Researcher: The target is a DUF4158 domain-containing protein from Enterobacterales, possibly just one domain of it. The binder is an antibody Fv.

Target sequence: MLALPEDELTLTRMTYFSEQDVALINAYRKSENKMGFAVLLFCLRSIGFIPDINSPHPVSLLKSIASRLNLSDEFWQDYALGRDTTWREHLTELYRYINLRTFTKQIQQDCIGHLIPLATRTDKGILLAEELLDYFQQNCIIISGMEVLDRTCAEAMASGDKQVFTALNTQLTPKHKTALDSLLSSPNNQLTG

Starting design: VH: EVQLQESGPGLVQPSQSLSITCTVSGFSLTDYAVHWVRQSPGKGLEWLGVIFSSGTEDYNAAFISRLSISKDNSKSQVFFKMNSLQTNDTAIYFCVRLGYSEEDKTYWGQGTLVTVSA VL: DVLMTQTPLSLPVSLGDQASISCRSSQTDPFVDSDLFLEWYLQKPGQSPKLLIYKASNRDSGVPDRFSGSGSGTDFTLKISRVEAADLGVYYCFQSDPISRTFGGGTKLEIK

Modelled complex:
Amino acid sequence: MLALPEDELTLTRMTYFSEQDVALINAYRKSENKMGFAVLLFCLRSIGFIPDINSPHPVSLLKSIASRLNLSDEFWQDYALGRDTTWREHLTELYRYINLRTFTKQIQQDCIGHLIPLATRTDKGILLAEELLDYFQQNCIIISGMEVLDRTCAEAMASGDKQVFTALNTQLTPKHKTALDSLLSSPNNQLTG
Amino acid sequence: EVQLQESGPGLVQPSQSLSITCTVSGFSLTDYAVHWVRQSPGKGLEWLGVIFSSGTEDYNAAFISRLSISKDNSKSQVFFKMNSLQTNDTAIYFCVRLGYSEEDKTYWGQGTLVTVSA
Amino acid sequence: DVLMTQTPLSLPVSLGDQASISCRSSQTDPFVDSDLFLEWYLQKPGQSPKLLIYKASNRDSGVPDRFSGSGSGTDFTLKISRVEAADLGVYYCFQSDPISRTFGGGTKLEIK
Repeated sequence: MLALPEDELTLTRMTYFSEQDVALINAYRKSENKMGFAVLLFCLRSIGFIPDINSPHPVSLLKSIASRLNLSDEFWQDYALGRDTTWREHLTELYRYINLRTFTKQIQQDCIGHLIPLATRTDKGILLAEELLDYFQQNCIIISGMEVLDRTCAEAMASGDKQVFTALNTQLTPKHKTALDSLLSSPNNQLTG
Repeated sequence: EVQLQESGPGLVQPSQSLSITCTVSGFSLTDYAVHWVRQSPGKGLEWLGVIFSSGTEDYNAAFISRLSISKDNSKSQVFFKMNSLQTNDTAIYFCVRLGYSEEDKTYWGQGTLVTVSA
Repeated sequence: DVLMTQTPLSLPVSLGDQASISCRSSQTDPFVDSDLFLEWYLQKPGQSPKLLIYKASNRDSGVPDRFSGSGSGTDFTLKISRVEAADLGVYYCFQSDPISRTFGGGTKLEIK
């Protein structure tokens, strides 16, 4: 689960809903559905994960969203205890509304290509993971879990290392190639969550 | 008691449009999505589209260019319209309310047979 | 674009037998989580289809425990531990993924 900011001011800026968002949320009759739909919309658009309906969410996040919509944050509990069909239908509607893309092999290849320039400049997996999460958010991509991040970053680092080694090998004397072998043995960093 | 009932034309000529009305009772269209599915001898069951309780729609990509779904919440009716019918569109058409619990069970209409024939 | 292939197309059984029905998705992408959206339906003669299993393995309310679903990725299986006359009909798998919603071709469970 991604760590979210706990302070009210930062959460208030993050939980902005447009007039179109509010109109869609308010098309639902029951307050628990308004609250649940709004929480799902935030999670999918701002975080990039399908939220686990049964996992706890930060109370500060729930309060910020509820305050924005003039609702009680306790309606999330009612939503989470509600019917499975409701959140599945809301998830499907939100995929269309925000034009979500599922993480596919082609998208993984695109993500690796996007990361390679940064991967040639750093061996810190956390920097690659942050860039990849930004890429997901900018491109409306949703993933099934953090292992997708770890694997994608590791492949990008391996590809970046190979590019650096190839470029150096074509321009270096044998003595310099020996000195640089340790750079190519740098461990792949993995994101842990 | 939850019920869905389809009402359609029965026979349609090729290239013409199909209109089916799903009349629901026992639940509100403001609380539940309604899905459309058809069943044909050649292809079995096919999911066609959905209208959500909010009024937003989604469609099977193969049908999106010729299918529209709408509703009137106050009349408890969902409207299905498909253009440019061909003989392979001959099928039984269903409206469906999905569910997964004792209080929110899945309900299918009885289906309406639509035959596309010259 | 996803095709769901069911096997067998026809499954003759005697009452009391175990039955097994397979569903394979043409979705080969290892990152798509198909089991979250995989469902099984039974259509009895003269009736509308009825949901049996959702999320690949969860029985719908009122479905007997002799029905069990399993599988993940591209390969899914429905098993009936002891077939009863009420179980005869056509079984369909359905992938209800928000991007792609596709039924399998059906498997007719019938008496030998």

Where does it sit?

Modeller: On a largely helical site with flanking loops, where target R83, R88 and R96 lie among acidic D84, E89 and E93. Numbering runs sequentially along each chain, not by an antibody scheme. All structures and binding effects here are model predictions, not experimental findings.

Researcher: The first step is heavy-chain Y100W with light-chain F37L/Y54T. Y100 lies against target T85 and R88, F37 grazes R88 and L91, and framework Y54 has no steady contact. How does it fare?

Modeller: It ranks worse than the start. W100 keeps the same partners, L37 rests on R88, and T54 stays clear of the target. The contacts don't explain the drop.

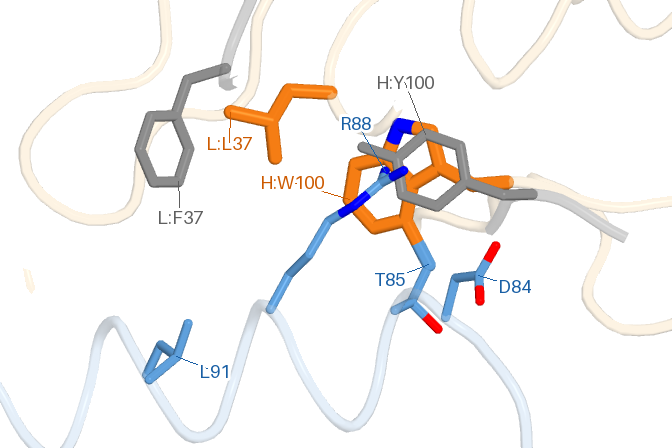
Heavy-chain Y100W and light-chain F37L near target D84, T85, R88 and L91, with old side chains gray, new ones orange and target residues blue. Here and below, any dashes link polar atoms that lie close in one sampled model; the text counts only contacts that most of the models share.

Researcher: Next is heavy-chain D104F with light-chain F31Q/K55N/I99L. D104 and K55 form salt bridges with target R83 and D84, respectively. F31 contacts target F103, Q108, V148 and R151, and I99 meets Y95 and T102.

Modeller: That ranks far worse, and the antibody cannot be placed reliably. Removing both charge pairs may contribute, though no swap is tested alone.

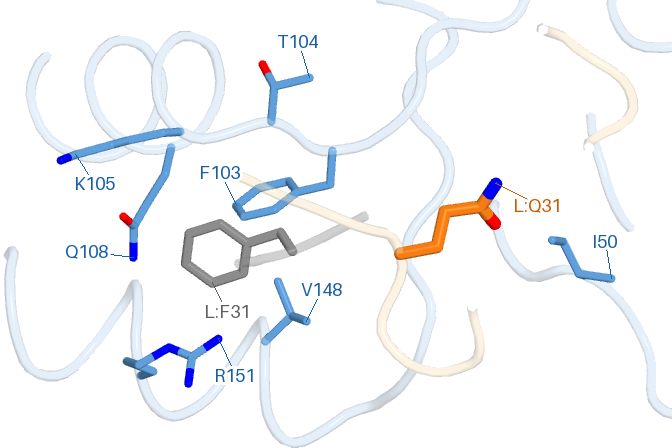
Light-chain F31Q, laid onto the earlier pose, near target F103, Q108, V148 and R151.

Researcher: What about heavy-chain D31E/E57Y/G99S/D104L? D31 pairs with target R29 and hydrogen-bonds through its backbone to R83. E57's backbone bonds to R96, G99 brushes T85, and D104 pairs with R83.

Modeller: The design ranks far worse, with no dependable pose. Leucine offers R83 no polar partner, which is one possible cause.

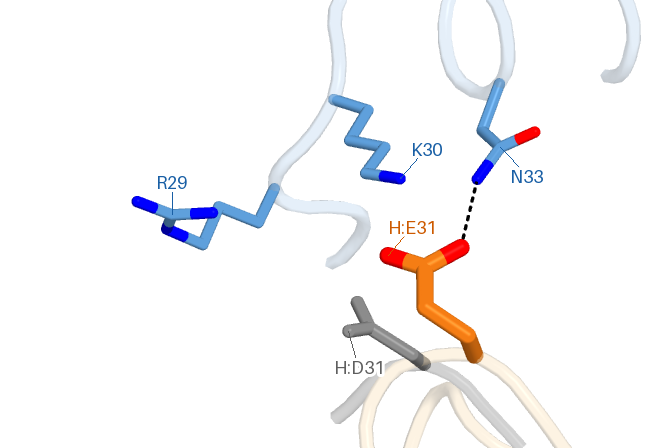
Heavy-chain D31E beside target R29, K30 and N33.

Researcher: Now heavy-chain S53R/L98A/D104E with light-chain P98I. S53 and L98 skim target Y28 and T85, D104 has its bridge to R83, and P98 sits against T92 and Y95.

Modeller: Far worse, and the placement is uncertain. Glutamate preserves the charge at heavy-chain 104, so that alone cannot rescue this combination. Its extra length or the lost proline rigidity could matter.

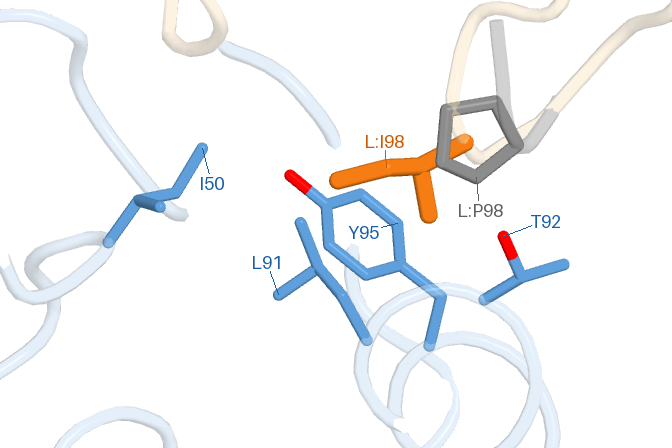
Light-chain P98I, laid onto the earlier pose, near target I50, L91, T92 and Y95.

Researcher: And heavy-chain S53D/D104S with light-chain F31Y? These replace the light touch on target Y28, the R83 bridge, and the ring against F103 and V148.

Modeller: This ranks far worse too, without a trustworthy pose to explain it. Heavy-chain D104 is the shared suspect, but it always changes alongside other residues.

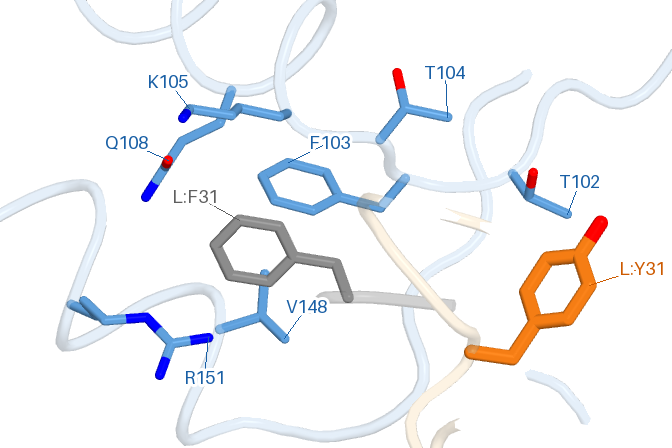
Light-chain F31Y, laid onto the earlier pose, near target F103, Q108, V148 and R151.

Researcher: Take heavy-chain D104N with light-chain D29Q/Y54H. D104 pairs with target R83, D29 contacts T104 and bonds to the K105 backbone, and Y54 has no regular partner.

Modeller: It ranks about the same, so the start remains the best design so far. N104 still lies against target R83 and hydrogen-bonds to T85, while Q29 and H54 make no lasting contact. Asparagine is shaped like aspartate, suggesting that size and polarity may matter more here than charge.

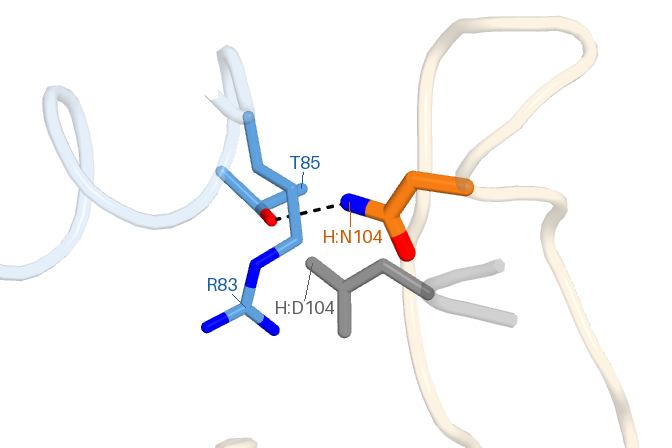
Heavy-chain D104N beside target R83 and T85.

Researcher: Then heavy-chain F52D with light-chain F37H/S96K. F52 covers target E89, T92 and E93, F37 grazes R88 and L91, and S96 hydrogen-bonds to R88.

Modeller: The variant ranks far worse and has no convincing pose. In the earlier arrangement, D52 would face target glutamates and K96 an arginine, so repulsion is plausible.

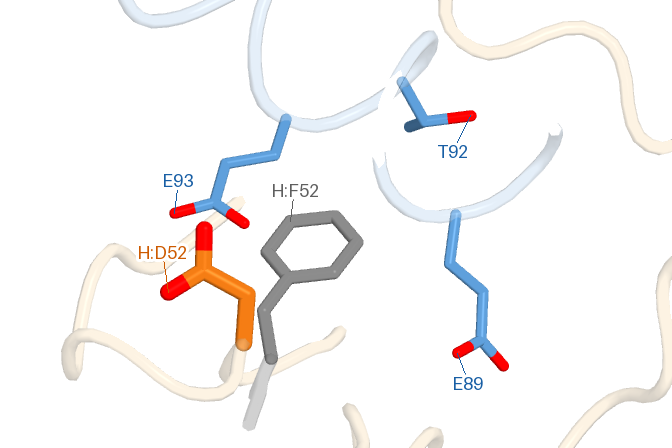
Heavy-chain F52D, laid onto the earlier pose, near target E89, T92 and E93.

Researcher: What happens with heavy-chain E57T and light-chain F31D? E57 has the backbone bond to target R96, and F31 lies against F103, Q108, V148 and R151.

Modeller: The pair ranks better and becomes the best design so far. T57 only brushes R96. D31 contacts target F103, I143, S144 and V148, hydrogen-bonding to both the side chain and backbone of S144. Light-chain P30 also settles against target F103 through K105, though light-chain K55 loses its bridge. The new hydrogen bonds may suit this loop better than a ring does, but either swap could contribute.

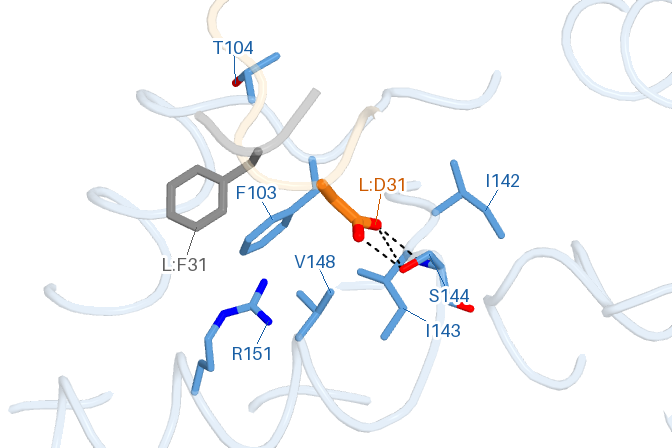
Light-chain F31D near target F103, I143, S144 and V148.

Researcher: On that design come heavy-chain S53E and light-chain D29Y/D31E/F37Y. S53 skims target Y28, D29 touches T104, D31 bonds to S144, and F37 grazes R88.

Modeller: This ranks better, and the swaps carry forward. E53 rests on target Y28 and hydrogen-bonds to H90, despite E89's like charge nearby. Y29 lies against F103 and Y37 against R88, while E31 gives up the S144 bonds and makes only faint contact. Heavy-chain H35 gains a bond to target E89. The added packing may outweigh the losses.

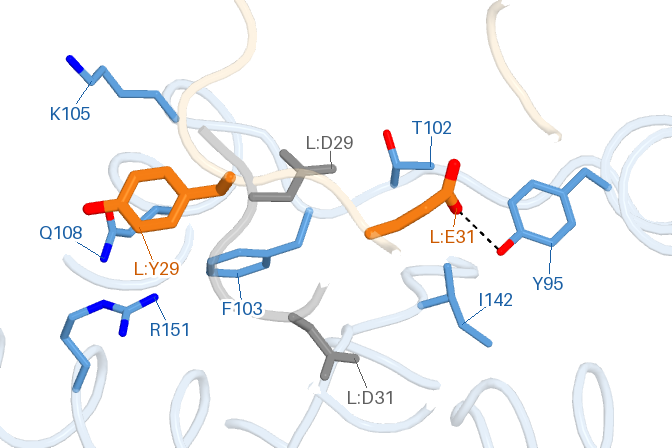
Light-chain D31E/D29Y, with the old binder laid onto the new pose, near target Y95, T102, F103 and I142.

Researcher: Next, heavy-chain S54T with light-chain V32F/D35S. S54 touches target Y28 and hydrogen-bonds to E93, while V32 and D35 have no steady partners.

Modeller: It ranks better and is now the best design so far. T54 keeps the E93 bond and fits against target L24, A27 and Y28. F32 reaches I50, S35 stays clear, and light-chain E31 now bonds to target T102. Threonine's added methyl and the new ring probably improve nonpolar contact, though their shares cannot be separated.

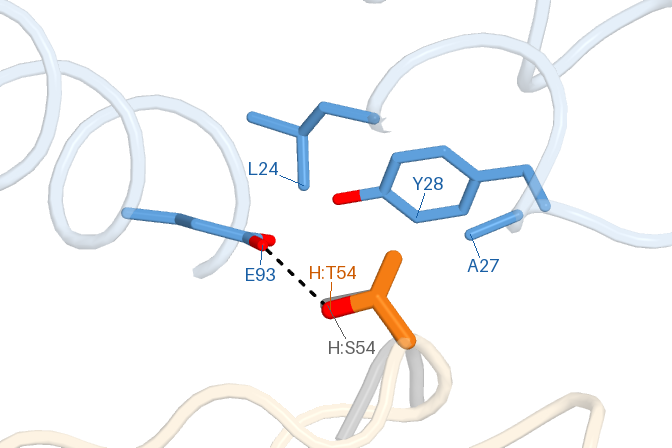
Heavy-chain S54T among target L24, A27, Y28 and E93.

Researcher: How about heavy-chain Y32S/L98G with light-chain P98T? Y32 leans on target R83, and L98's backbone bonds to it. P98 contacts L91 and Y95, with a backbone bond to T92.

Modeller: That ranks far worse, and the pose moves. S32 loses contact and G98 only skims target E89. T98 keeps L91 and Y95 but loses the T92 bond. Weaker support around R83 and floppier loops may be responsible.

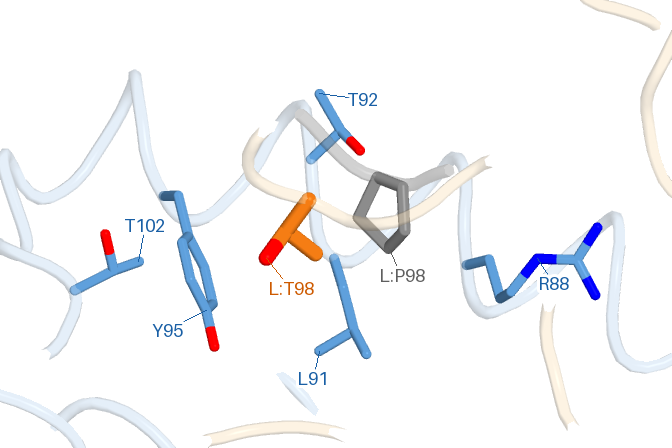
Light-chain P98T near target L91, T92 and Y95.

Researcher: Consider heavy-chain T54E with light-chain Y29W/F32Y. T54 bonds to target E93 beside L24, A27 and Y28. Y29 now rests on T102, and F32 on I50.

Modeller: The result ranks far worse. E54 keeps its packing against L24, A27 and Y28 but trades the E93 bond for a like-charge encounter, a likely penalty. W29 extends to target I143 and S144, but Y32 leaves I50. Light-chain E31 gains a bridge to target R151 while losing its bonds to Y95 and T102.

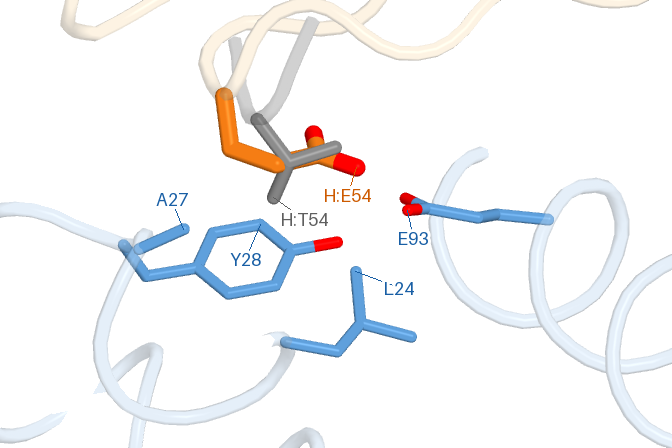
Heavy-chain T54E among target L24, A27, Y28 and E93.

Researcher: And heavy-chain Y32Q/F52G with light-chain P30Q? Y32 contacts target R83, F52 spans E89, T92 and E93, and P30 touches T102.

Modeller: Far worse than the best design so far. Q32 still meets R83, but G52 and Q30 lose contact, and light-chain E31 again drops its Y95 and T102 bonds. Both replacements of heavy-chain F52 accompany large falls, hinting that its broad ring matters.

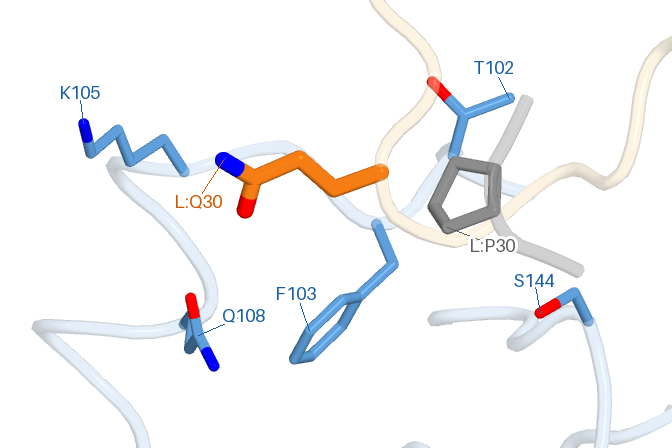
Light-chain P30Q near target T102, F103 and K105.

Researcher: What of heavy-chain D58E with light-chain S96R? D58 lies against target R96, and the S96 backbone bonds to target R88.

Modeller: These rank far worse. E58 merely brushes target T92 and R96, and the new light-chain arginine skims target T85, without the R88 bond. Like the earlier lysine, it may be too long and too positive for a spot beside R88.

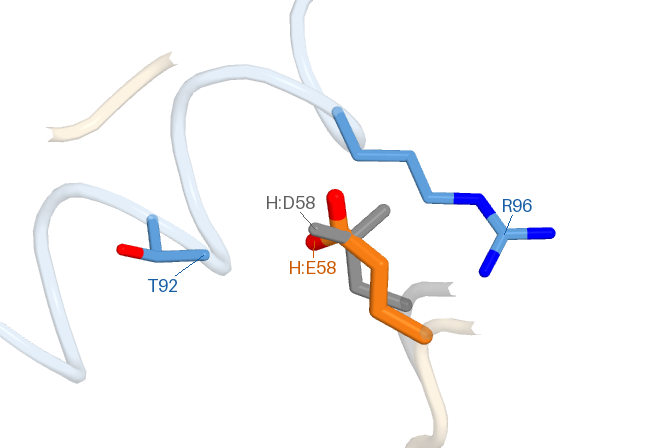
Heavy-chain D58E beside target T92 and R96.

Researcher: Which design comes out on top?

Modeller: The one carrying heavy-chain S53E/S54T/E57T and light-chain D29Y/F31E/V32F/D35S/F37Y. It ranks far better than the start, with a confidently predicted interface.

Final design: VH: EVQLQESGPGLVQPSQSLSITCTVSGFSLTDYAVHWVRQSPGKGLEWLGVIFETGTTDYNAAFISRLSISKDNSKSQVFFKMNSLQTNDTAIYFCVRLGYSEEDKTYWGQGTLVTVSA VL: DVLMTQTPLSLPVSLGDQASISCRSSQTYPEFDSSLYLEWYLQKPGQSPKLLIYKASNRDSGVPDRFSGSGSGTDFTLKISRVEAADLGVYYCFQSDPISRTFGGGTKLEIK

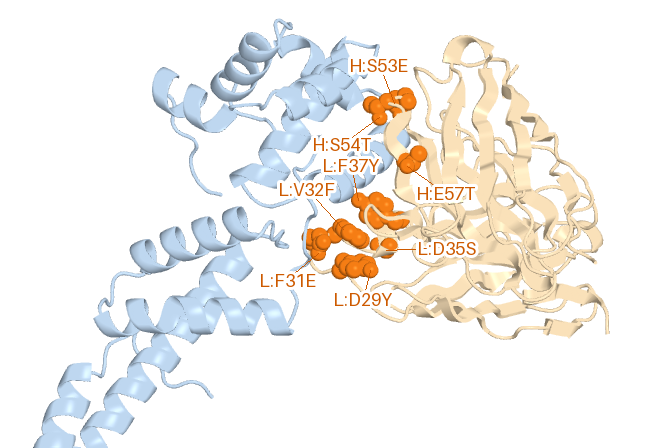
The final complex, with the target pale blue, the binder pale orange and side chains that differ from the start as orange spheres.

Researcher: So what does this target want from a binder?

Modeller: The predictions favor acidic partners for its arginines: heavy-chain D31 for target R29, light-chain E39 for R88, and heavy-chain D104 for R83, where asparagine also seems tolerated. Light-chain K55 complements target D84.

They also favor aromatic cover, with heavy-chain Y32 on target R83, heavy-chain Y100 and light-chain Y37 on R88, and heavy-chain F52 across E89, T92 and E93. Heavy-chain 54 suits a small hydroxyl side chain that bonds to target E93 and packs beside L24, A27 and Y28. Light-chain P98 and I99 rest on target Y95, while light-chain Y29, P30, E31 and F32 combine packing and hydrogen bonds around target T102 and I50.

The predictions disfavor acids at heavy-chain 52 or 54, long basic residues at light-chain 96, and stripping side chains away around target R83. Because the swaps always come in groups, each single-position preference remains an inference.